# Shaping an antibody against holo-[acyl-carrier protein] synthase

A phenylalanine on a helix of holo-[acyl-carrier protein] synthase sits at the heart of this site, with hydrophobic neighbours and charged residues nearby. The binder is an antibody Fv. All structures and binding effects described here come from computation, and none has been measured experimentally.

Target sequence: MADGLQTVKNWILDRHPERDDIAPDLDLIENRLIDSLSFVEFVFLLEQESGTAIQMETLEVESIRTLGAIEQHFFKAPAEVQA

Starting design: VH: QVQLVQSGAEVKKPGASVKVSCKGSGYTFSWYGTHWVRQAPGQRLEWIGEIFDLLGILKYNQKFKGRVTLTVDISASTAYMELSSLRSEDTAVYYCARLNVATHAWIWGQGTLVTVSS VL: DVVMTQSPLSLPVTPGEPASISCRSSQSLVESDGETYFNWYLQKPGQSPQLLIYGVSNRASGVPDRFSGSGSGTDFTLKISRVEAEDVGVYYCMQVSSYGSTFGQGTKVEIK

This is the structural model for those sequences.
Amino acid sequence: MADGLQTVKNWILDRHPERDDIAPDLDLIENRLIDSLSFVEFVFLLEQESGTAIQMETLEVESIRTLGAIEQHFFKAPAEVQA
Amino acid sequence: QVQLVQSGAEVKKPGASVKVSCKGSGYTFSWYGTHWVRQAPGQRLEWIGEIFDLLGILKYNQKFKGRVTLTVDISASTAYMELSSLRSEDTAVYYCARLNVATHAWIWGQGTLVTVSS
Amino acid sequence: DVVMTQSPLSLPVTPGEPASISCRSSQSLVESDGETYFNWYLQKPGQSPQLLIYGVSNRASGVPDRFSGSGSGTDFTLKISRVEAEDVGVYYCMQVSSYGSTFGQGTKVEIK
């Protein structure tokens, strides 16, 4: 797991001491691990840890719904052109 | 600047419905939820519910379950609260509010007086 | 639901003297992130509530330093070190949580 992704995961876990872990496919929103109190802070943390500017107008909720989606959209390099 | 501007005062009869609007400006509307509260004359502030469409959040105070509907129109940057089967006890000023993420306090609309009388 | 209980409900004051309002919650307001989202508002007739104190003890912008907040867990206090005529109105405590938000009954502060 990328260091930035682990930081995001730990931030979520720190706010939810009833949980030991978060599976990559667990729905963070449906399970209230990201909620209206934490959402904007979560997005700022995600920008900081991924190095990705997040455009408010274009953020798709599915890109943040799971740790797997967060990894895919914010922590993986684009596919490289093969020589 | 962040502003929440509500629709004007309403006079309704018992059994009718009312729909109050709350237009947000000065921020990206879709990134914030909207809370609704009311205050009857001489009474405390009473939370009605919250809608945050992006996150799929729709919460109601159980007192109003089945009579209140919260919706949003993202393209109009407007939240709505509809209260049905009105009673005289529903006479109140209705407020919308949005979370200020820096303070975790609320930014309030100006209020909408709803009067329910025969 | 979290019940917020204020005392006193009516507080007649003399200008220049201190005032104190208490608010107690039915359960701890410390959230899982270690923060306490507890606020004080002043509501004047015909106006929306105006923020005085957020996060227990932080004065909102433009609020005079005669207002101070303190407390932890379930017990919170707003103090006005020297009441002025413009301080009259109804004071509300408020908690904000993931389970919803609730207010105290209000404390009416008025000049005697």

HC and LC mark the binder's heavy and light chains, numbered sequentially rather than by an antibody scheme. Residues without a chain label belong to the target. Each step edits the template, the best design so far.

## Step 1

Q: HC Trp31 in CDR-H1 covers Phe39, Val43, Ile54, Met56 and Leu59, while HC Leu99 contacts Leu37 and HC His104 grazes it. What does HC Trp31Phe + HC Leu99Ile + HC His104Lys do?

A: The prediction is about level, so the template stays. The phenylalanine gives up Ile54 and a hydrogen bond to the Met56 backbone, and the isoleucine only grazes Leu37. The lysine's new salt bridge to Glu41 may offset these losses.

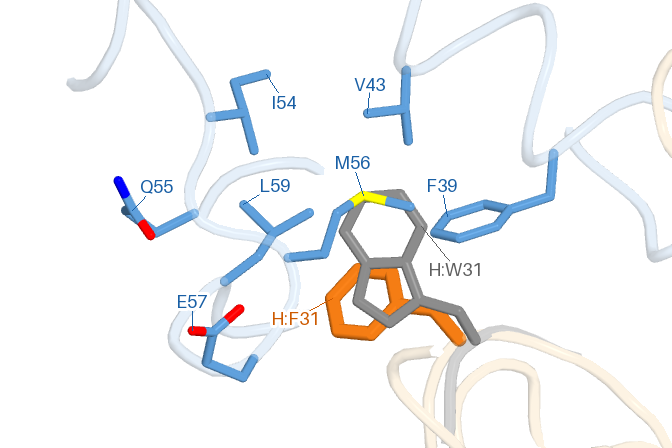
HC Trp31Phe near Phe39, Val43 and Met56, with the old side chain gray, the new one orange and target residues blue. The close-ups each come from a single predicted structure, whose polar contacts are dashed; only those that persist from model to model count as bonds in the text.

## Step 2

Q: In CDR-H2, HC Phe52 touches Ser36 and Phe39, and HC Leu55 touches Ile29, Asp35 and Phe39. LC Asp33 pairs with Arg15. How does HC Phe52Thr + HC Leu55Val + LC Asp33Thr fare?

A: It comes out far behind in the prediction. No reliable bound arrangement emerges, perhaps because two hydrophobic contacts shrink as a charge pair disappears.

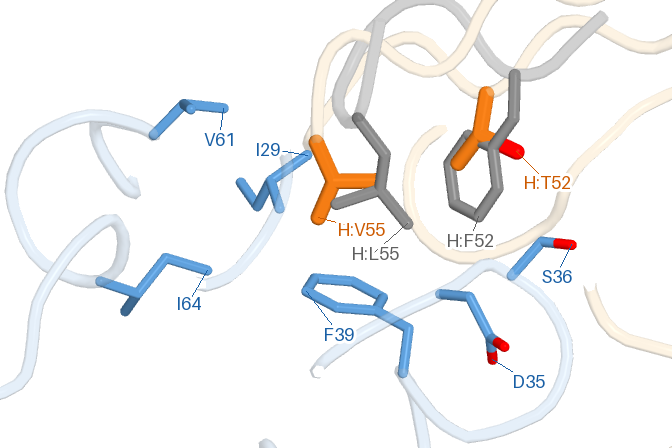
HC Leu55Val and HC Phe52Thr near Ile29, Ser36 and Phe39.

## Step 3

Q: HC Tyr32 rests on Val40 and HC Leu54 on Phe39, while LC Ser32 hydrogen-bonds to the Arg15 backbone. What follows from HC Tyr32Thr + HC Leu54Asn + LC Ser32Leu?

A: Expected affinity hardly changes, and the edits are dropped. The asparagine gains a bond to the Met56 backbone as HC Trp31 loses its own. The threonine leaves Val40 and the leucine loses the Arg15 bond, but new contacts with Glu57 may compensate.

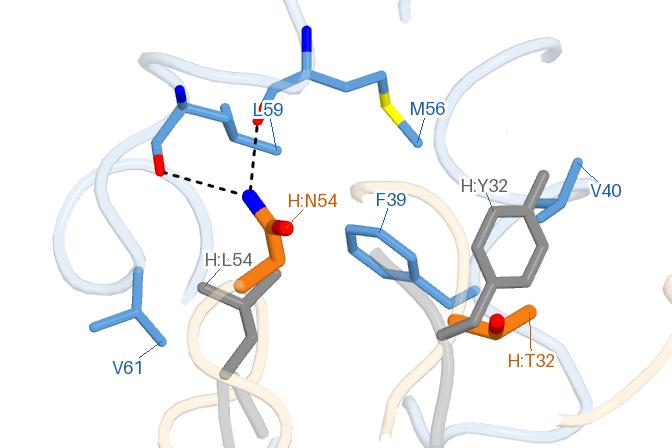
HC Leu54Asn and HC Tyr32Thr beside Phe39, Val40 and Met56.

## Step 4

Q: HC Thr28 touches Met56, HC Ser30 has no steady partner, and HC Trp31 bonds to the Met56 backbone. What about HC Thr28Val + HC Ser30Trp + HC Trp31Phe?

A: This set is predicted to stabilize the complex and becomes the template. HC Trp30 takes over the backbone bond and lies against Glu57 and Leu59. HC Val28 reaches Met56 and Glu57, while HC Phe31 keeps most of the hydrophobic patch. Two aromatic residues probably cover this surface better than one, though no edit is tested alone.

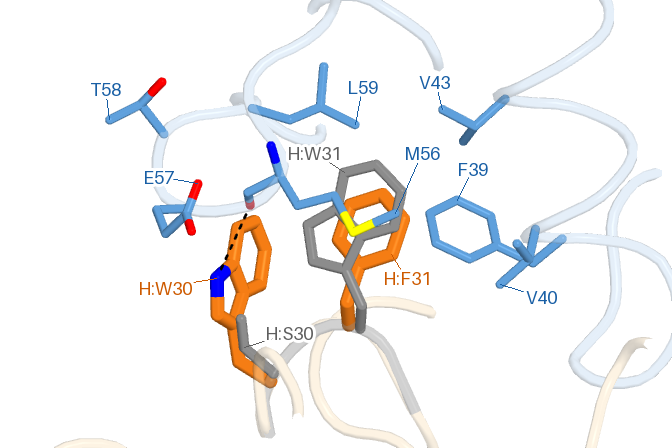
HC Trp31Phe and HC Ser30Trp with Phe39, Met56, Glu57 and Leu59.

## Step 5

Q: LC Asp33 now only brushes Arg15, while LC Tyr37 lies against Leu37 and LC Ser97 skims it. Where does LC Asp33Glu + LC Tyr37Gln + LC Ser97Asn land?

A: It roughly ties in the prediction, leaving the template unchanged. The glutamate approaches the like-charged Glu41 and the glutamine loses Leu37. New hydrogen bonds, from HC His104 to Glu41 and LC Ser98 to Asp35, may balance that.

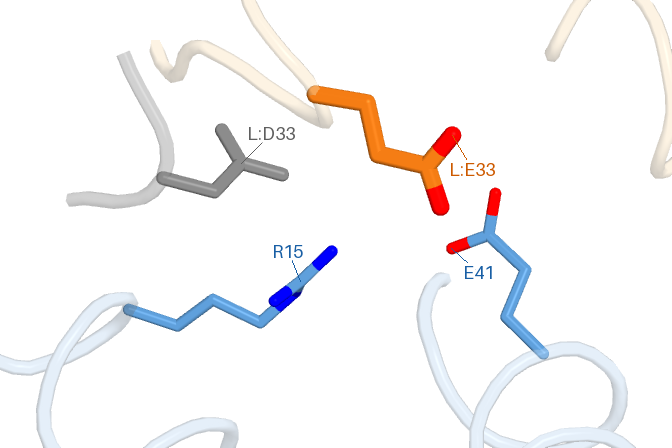
LC Asp33Glu near Arg15 and Glu41, with the old binder overlaid on the new pose.

## Step 6

Q: HC Val28 meets Met56 and Glu57, HC Phe31 covers Phe39, Val43, Met56 and Leu59, and HC His104 touches Leu37. What happens with HC Val28Ile + HC Phe31Val + HC His104Val?

A: Affinity is expected to fall sharply. HC Val31 retains only Met56, HC Ile28 has no steady contact, and packing on Leu37 thins. Valine is probably too short to span the patch that the ring covers.

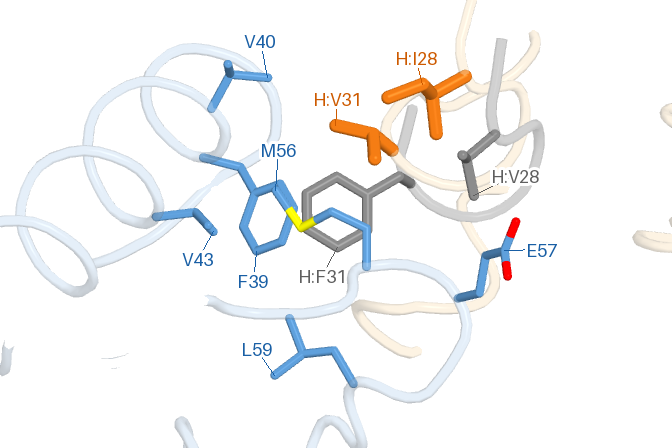
HC Phe31Val and HC Val28Ile near Phe39, Val43, Met56 and Glu57.

## Step 7

Q: HC Leu55 sits among Ile29, Asp35 and Phe39, HC Leu99 contacts Leu37, and LC Ser98 grazes Asp35 and Leu37. How does HC Leu55Asp + HC Leu99Ile + LC Ser98Thr compare?

A: It comes out behind in the prediction. All three new side chains make only glancing contacts. The aspartate is a likely liability, since it removes hydrophobic cover from Phe39 and puts negative charge near Asp35.

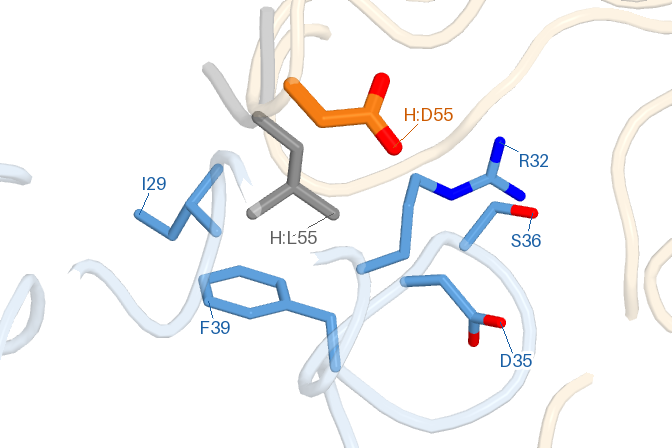
HC Leu55Asp among Ile29, Arg32, Asp35 and Phe39.

## Step 8

Q: HC Tyr32 touches Val40, while HC Phe52 and HC Leu55 share Phe39. What is the effect of HC Tyr32Phe + HC Phe52Arg + HC Leu55Asp?

A: The edits are predicted to destabilize the complex greatly. The binder cannot be placed with confidence, plausibly because two charged groups make poor neighbours for the Phe39 ring.

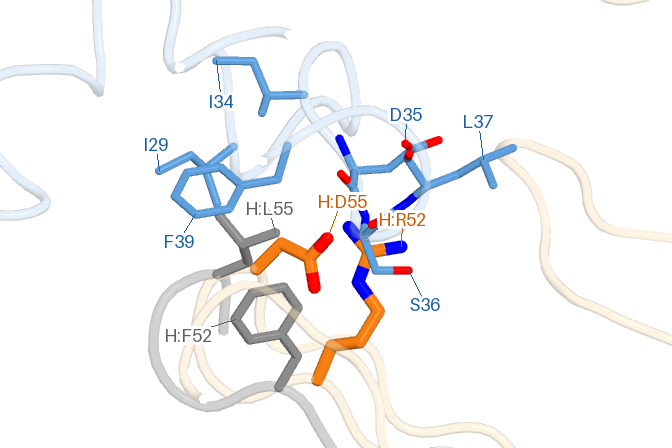
HC Leu55Asp and HC Phe52Arg near Asp35, Ser36 and Phe39, overlaid on the template's pose.

## Step 9

Q: HC Val28 contacts Met56 and Glu57, HC Leu99 in CDR-H3 rests on Leu37, and LC Val96 brushes that same leucine. What comes of HC Val28Thr + HC Leu99Asp + LC Val96Ile?

A: The variant falls far behind in the prediction, and its contacts are unresolved. The threonine merely restores a starting residue, so suspicion falls mainly on placing a charge against Leu37.

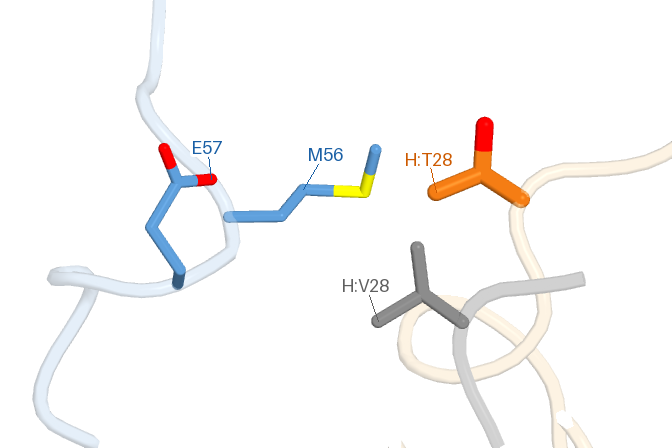
HC Val28Thr beside Met56 and Glu57.

## Step 10

Q: HC Phe31, HC Leu54 and HC Leu55 all touch Phe39, and HC Leu54 also reaches Val61. What does HC Phe31Leu + HC Leu54Met + HC Leu55Trp bring?

A: It is expected to reduce affinity greatly, and yields no dependable pose. All three replacements are hydrophobic, which suggests that shape matters here as well as oiliness.

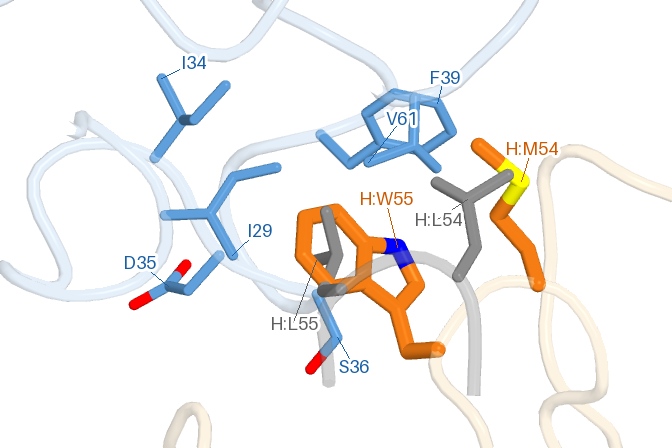
HC Leu55Trp and HC Leu54Met near Ile29, Phe39 and Val61.

## Step 11

Q: In the CDR3 loops, HC Ala102 and LC Tyr99 lack steady target contacts, while HC His104 lies against Leu37. How does HC Ala102Pro + HC His104Lys + LC Tyr99Asp turn out?

A: It comes out ahead in the prediction and becomes the template. HC Lys104 forms a salt bridge with Glu41, and LC Asp99 forms another with Arg32. The proline makes no steady contact but may stiffen its loop. Charge matching probably helps, although the same lysine brings no net gain with its companions in step 1.

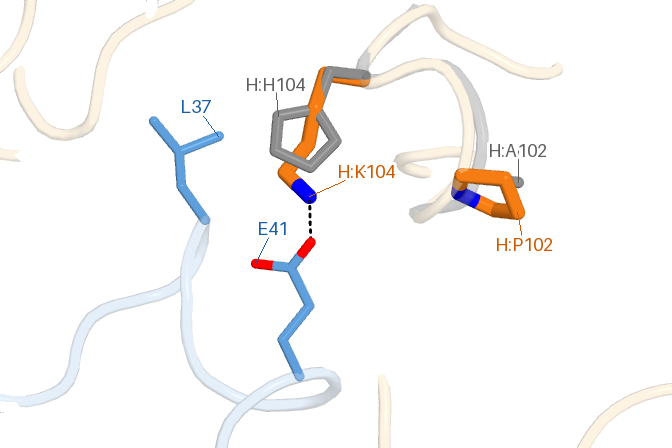
HC His104Lys and HC Ala102Pro with Leu37 and Glu41.

## Step 12

Q: HC Phe52 touches Ser36 and Phe39, whereas HC Gly33 and HC Asn100 have no steady partners. What about HC Gly33Ala + HC Phe52Leu + HC Asn100Asp?

A: Predicted stability is much the same, and the template stands. The leucine keeps Ser36 but loses Phe39, the alanine skims Ser36, and the aspartate stays unengaged. This ring appears replaceable, at least in this combination.

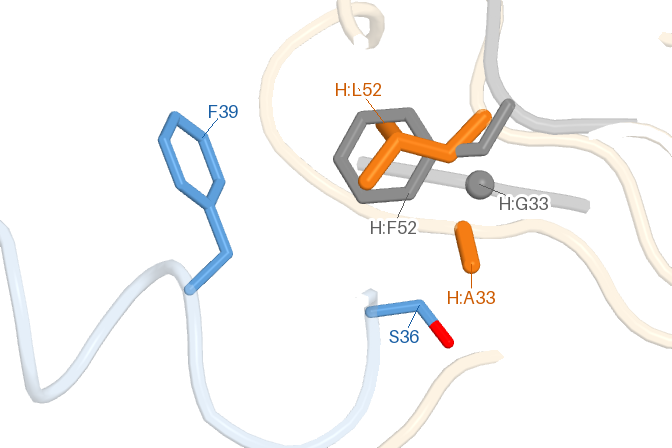
HC Phe52Leu and HC Gly33Ala beside Ser36 and Phe39.

## Step 13

Q: HC Val28 meets Met56 and Glu57, while HC Leu54 and HC Leu55 together cover Ile29, Asp35, Phe39 and Val61. Where does HC Val28Lys + HC Leu54Met + HC Leu55Gly lead?

A: Strong destabilization is predicted, with no trustworthy pose to inspect. One possible cause is the glycine, which removes a packing side chain and may loosen CDR-H2.

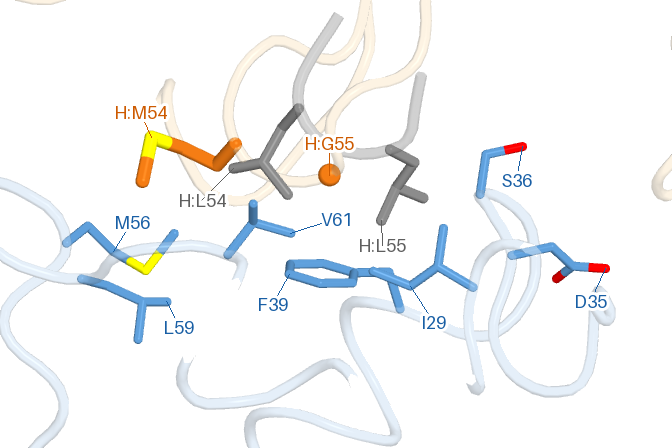
HC Leu54Met and HC Leu55Gly near Ile29, Phe39 and Val61.

## Step 14

Q: HC Phe31 spans Phe39, Val40, Val43, Met56 and Leu59, and both HC Leu55 and LC Ser98 touch Asp35. What results from HC Phe31Tyr + HC Leu55Asp + LC Ser98Asp?

A: The prediction puts it far behind. The tyrosine loses Met56 and Leu59, HC Asp55 only grazes Ile29, and LC Asp98 sits against Asp35. Lost packing and charge repulsion probably add up.

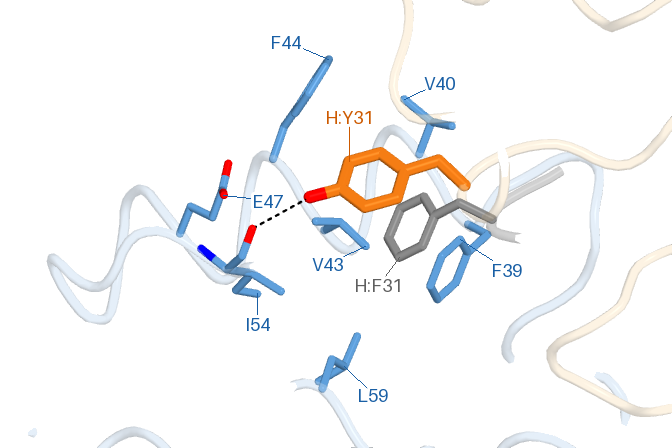
HC Phe31Tyr with Phe39, Val40, Val43 and Leu59.

## Step 15

Q: HC Phe31 shares Val40 with HC Tyr32, and Phe39 with HC Leu55. How does HC Phe31Trp + HC Tyr32Leu + HC Leu55Trp perform?

A: A large reduction in affinity is expected, and the binder's placement is uncertain. HC Trp31 fits in the starting design, but with HC Trp30 present, two more tryptophans may crowd the site.

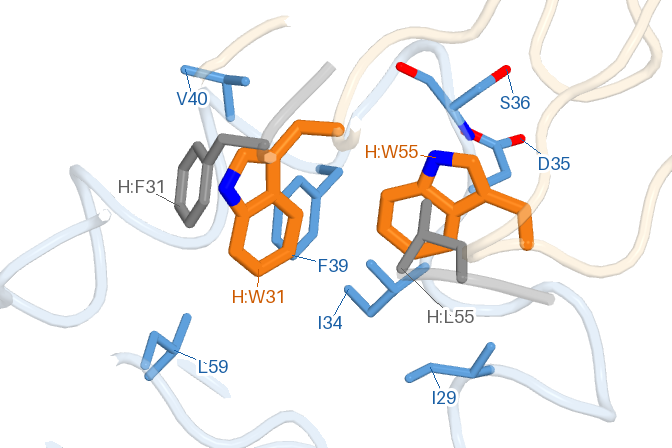
HC Phe31Trp and HC Leu55Trp near Ile29, Phe39 and Val40, overlaid on the template's pose.

## Step 16

Q: HC Ile57 touches Ser36, HC Val101 touches Val40 and Glu41, and LC Asp33 rests on Arg15. What does HC Ile57Met + HC Val101Ala + LC Asp33Asn do?

A: The prediction barely moves, so the template is kept. The methionine adds Asp35, the alanine retains only Val40, and the asparagine just brushes Arg15. These positions seem to tolerate small trades.

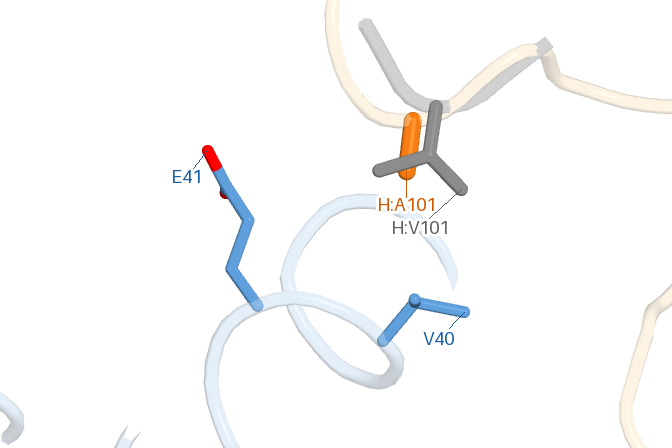
HC Val101Ala beside Val40 and Glu41.

## Step 17

Q: HC Phe31 covers the patch around Val43, HC Leu55 reaches Ile29, Asp35 and Phe39, and LC Ser98 touches Asp35. What follows from HC Phe31Tyr + HC Leu55Val + LC Ser98Arg?

A: This set is predicted to destabilize the complex severely. The arginine gains a salt bridge to Asp35 and a backbone hydrogen bond with Arg32. However, the tyrosine keeps only Phe39 and Met56, and the valine only Phe39. The new polar contacts apparently cannot repay the lost packing.

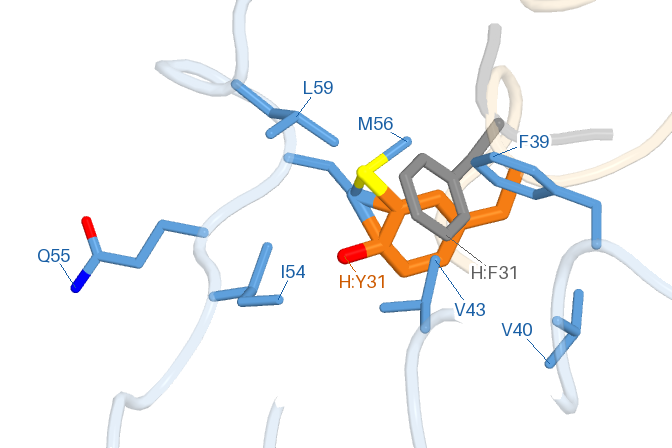
HC Phe31Tyr near Phe39, Val43, Met56 and Leu59.

## Step 18

Q: HC Glu50 hydrogen-bonds to Ser36, HC Leu55 lies against Ile29, Asp35 and Phe39, and HC Lys104 pairs with Glu41. How does HC Glu50His + HC Leu55Trp + HC Lys104Met fare?

A: It trails far behind in the prediction, without a reliable pose. Methionine cannot keep the salt bridge, histidine may disturb the hydrogen bond, and tryptophan may be too bulky, but their effects cannot be separated.

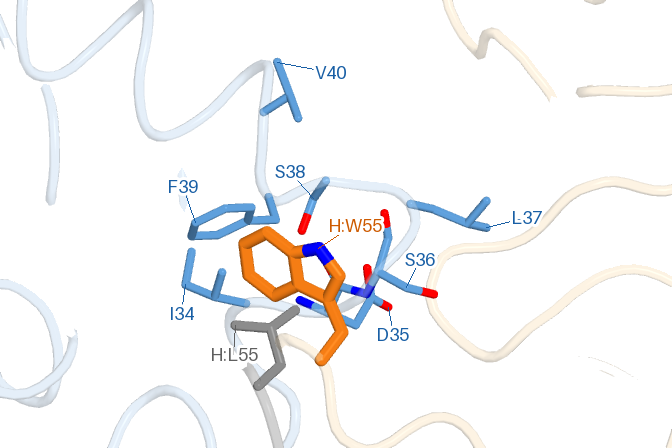
HC Leu55Trp near Asp35, Ser36 and Phe39, overlaid on the template's pose.

## The resulting design

The best design is the template from step 11, carrying HC Thr28Val + HC Ser30Trp + HC Trp31Phe + HC Ala102Pro + HC His104Lys + LC Tyr99Asp. It comes out far ahead of the start in the prediction, and its interface is modelled with moderate confidence.

Final design: VH: QVQLVQSGAEVKKPGASVKVSCKGSGYVFWFYGTHWVRQAPGQRLEWIGEIFDLLGILKYNQKFKGRVTLTVDISASTAYMELSSLRSEDTAVYYCARLNVPTKAWIWGQGTLVTVSS VL: DVVMTQSPLSLPVTPGEPASISCRSSQSLVESDGETYFNWYLQKPGQSPQLLIYGVSNRASGVPDRFSGSGSGTDFTLKISRVEAEDVGVYYCMQVSSDGSTFGQGTKVEIK

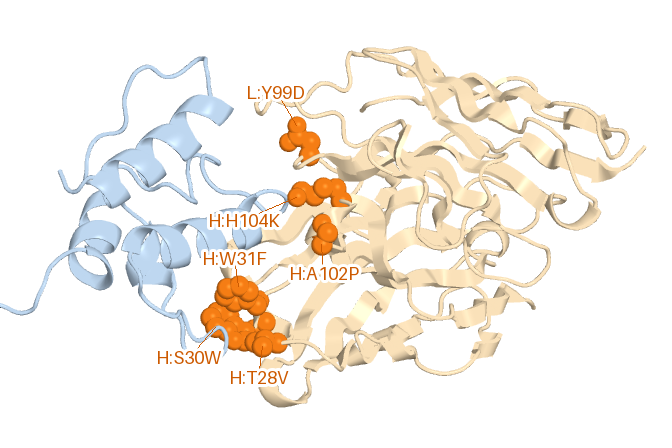
The whole final complex, with the target pale blue, the binder pale orange and side chains changed from the start as orange spheres.

## What this target wants

The predictions favor closely fitted hydrophobic cover around Phe39. In CDR-H1, that means HC Phe31 spanning the helix and the Met56 loop, with HC Trp30 bonding to that loop's backbone and HC Val28 alongside. In CDR-H2, it means keeping HC Leu55: every variant replacing it falls behind, though always with other edits present. HC Phe52, HC Ile57 and HC Val101 appear more forgiving of nonpolar substitutes.

Around this core, the favored design keeps HC Leu99 on Leu37 and HC Glu50 bonded to Ser36, and matches charges through HC Lys104 with Glu41 and LC Asp99 with Arg32. The predictions discourage swapping the core's hydrophobic side chains for charged ones, placing acids beside Asp35, and sacrificing core packing for a salt bridge.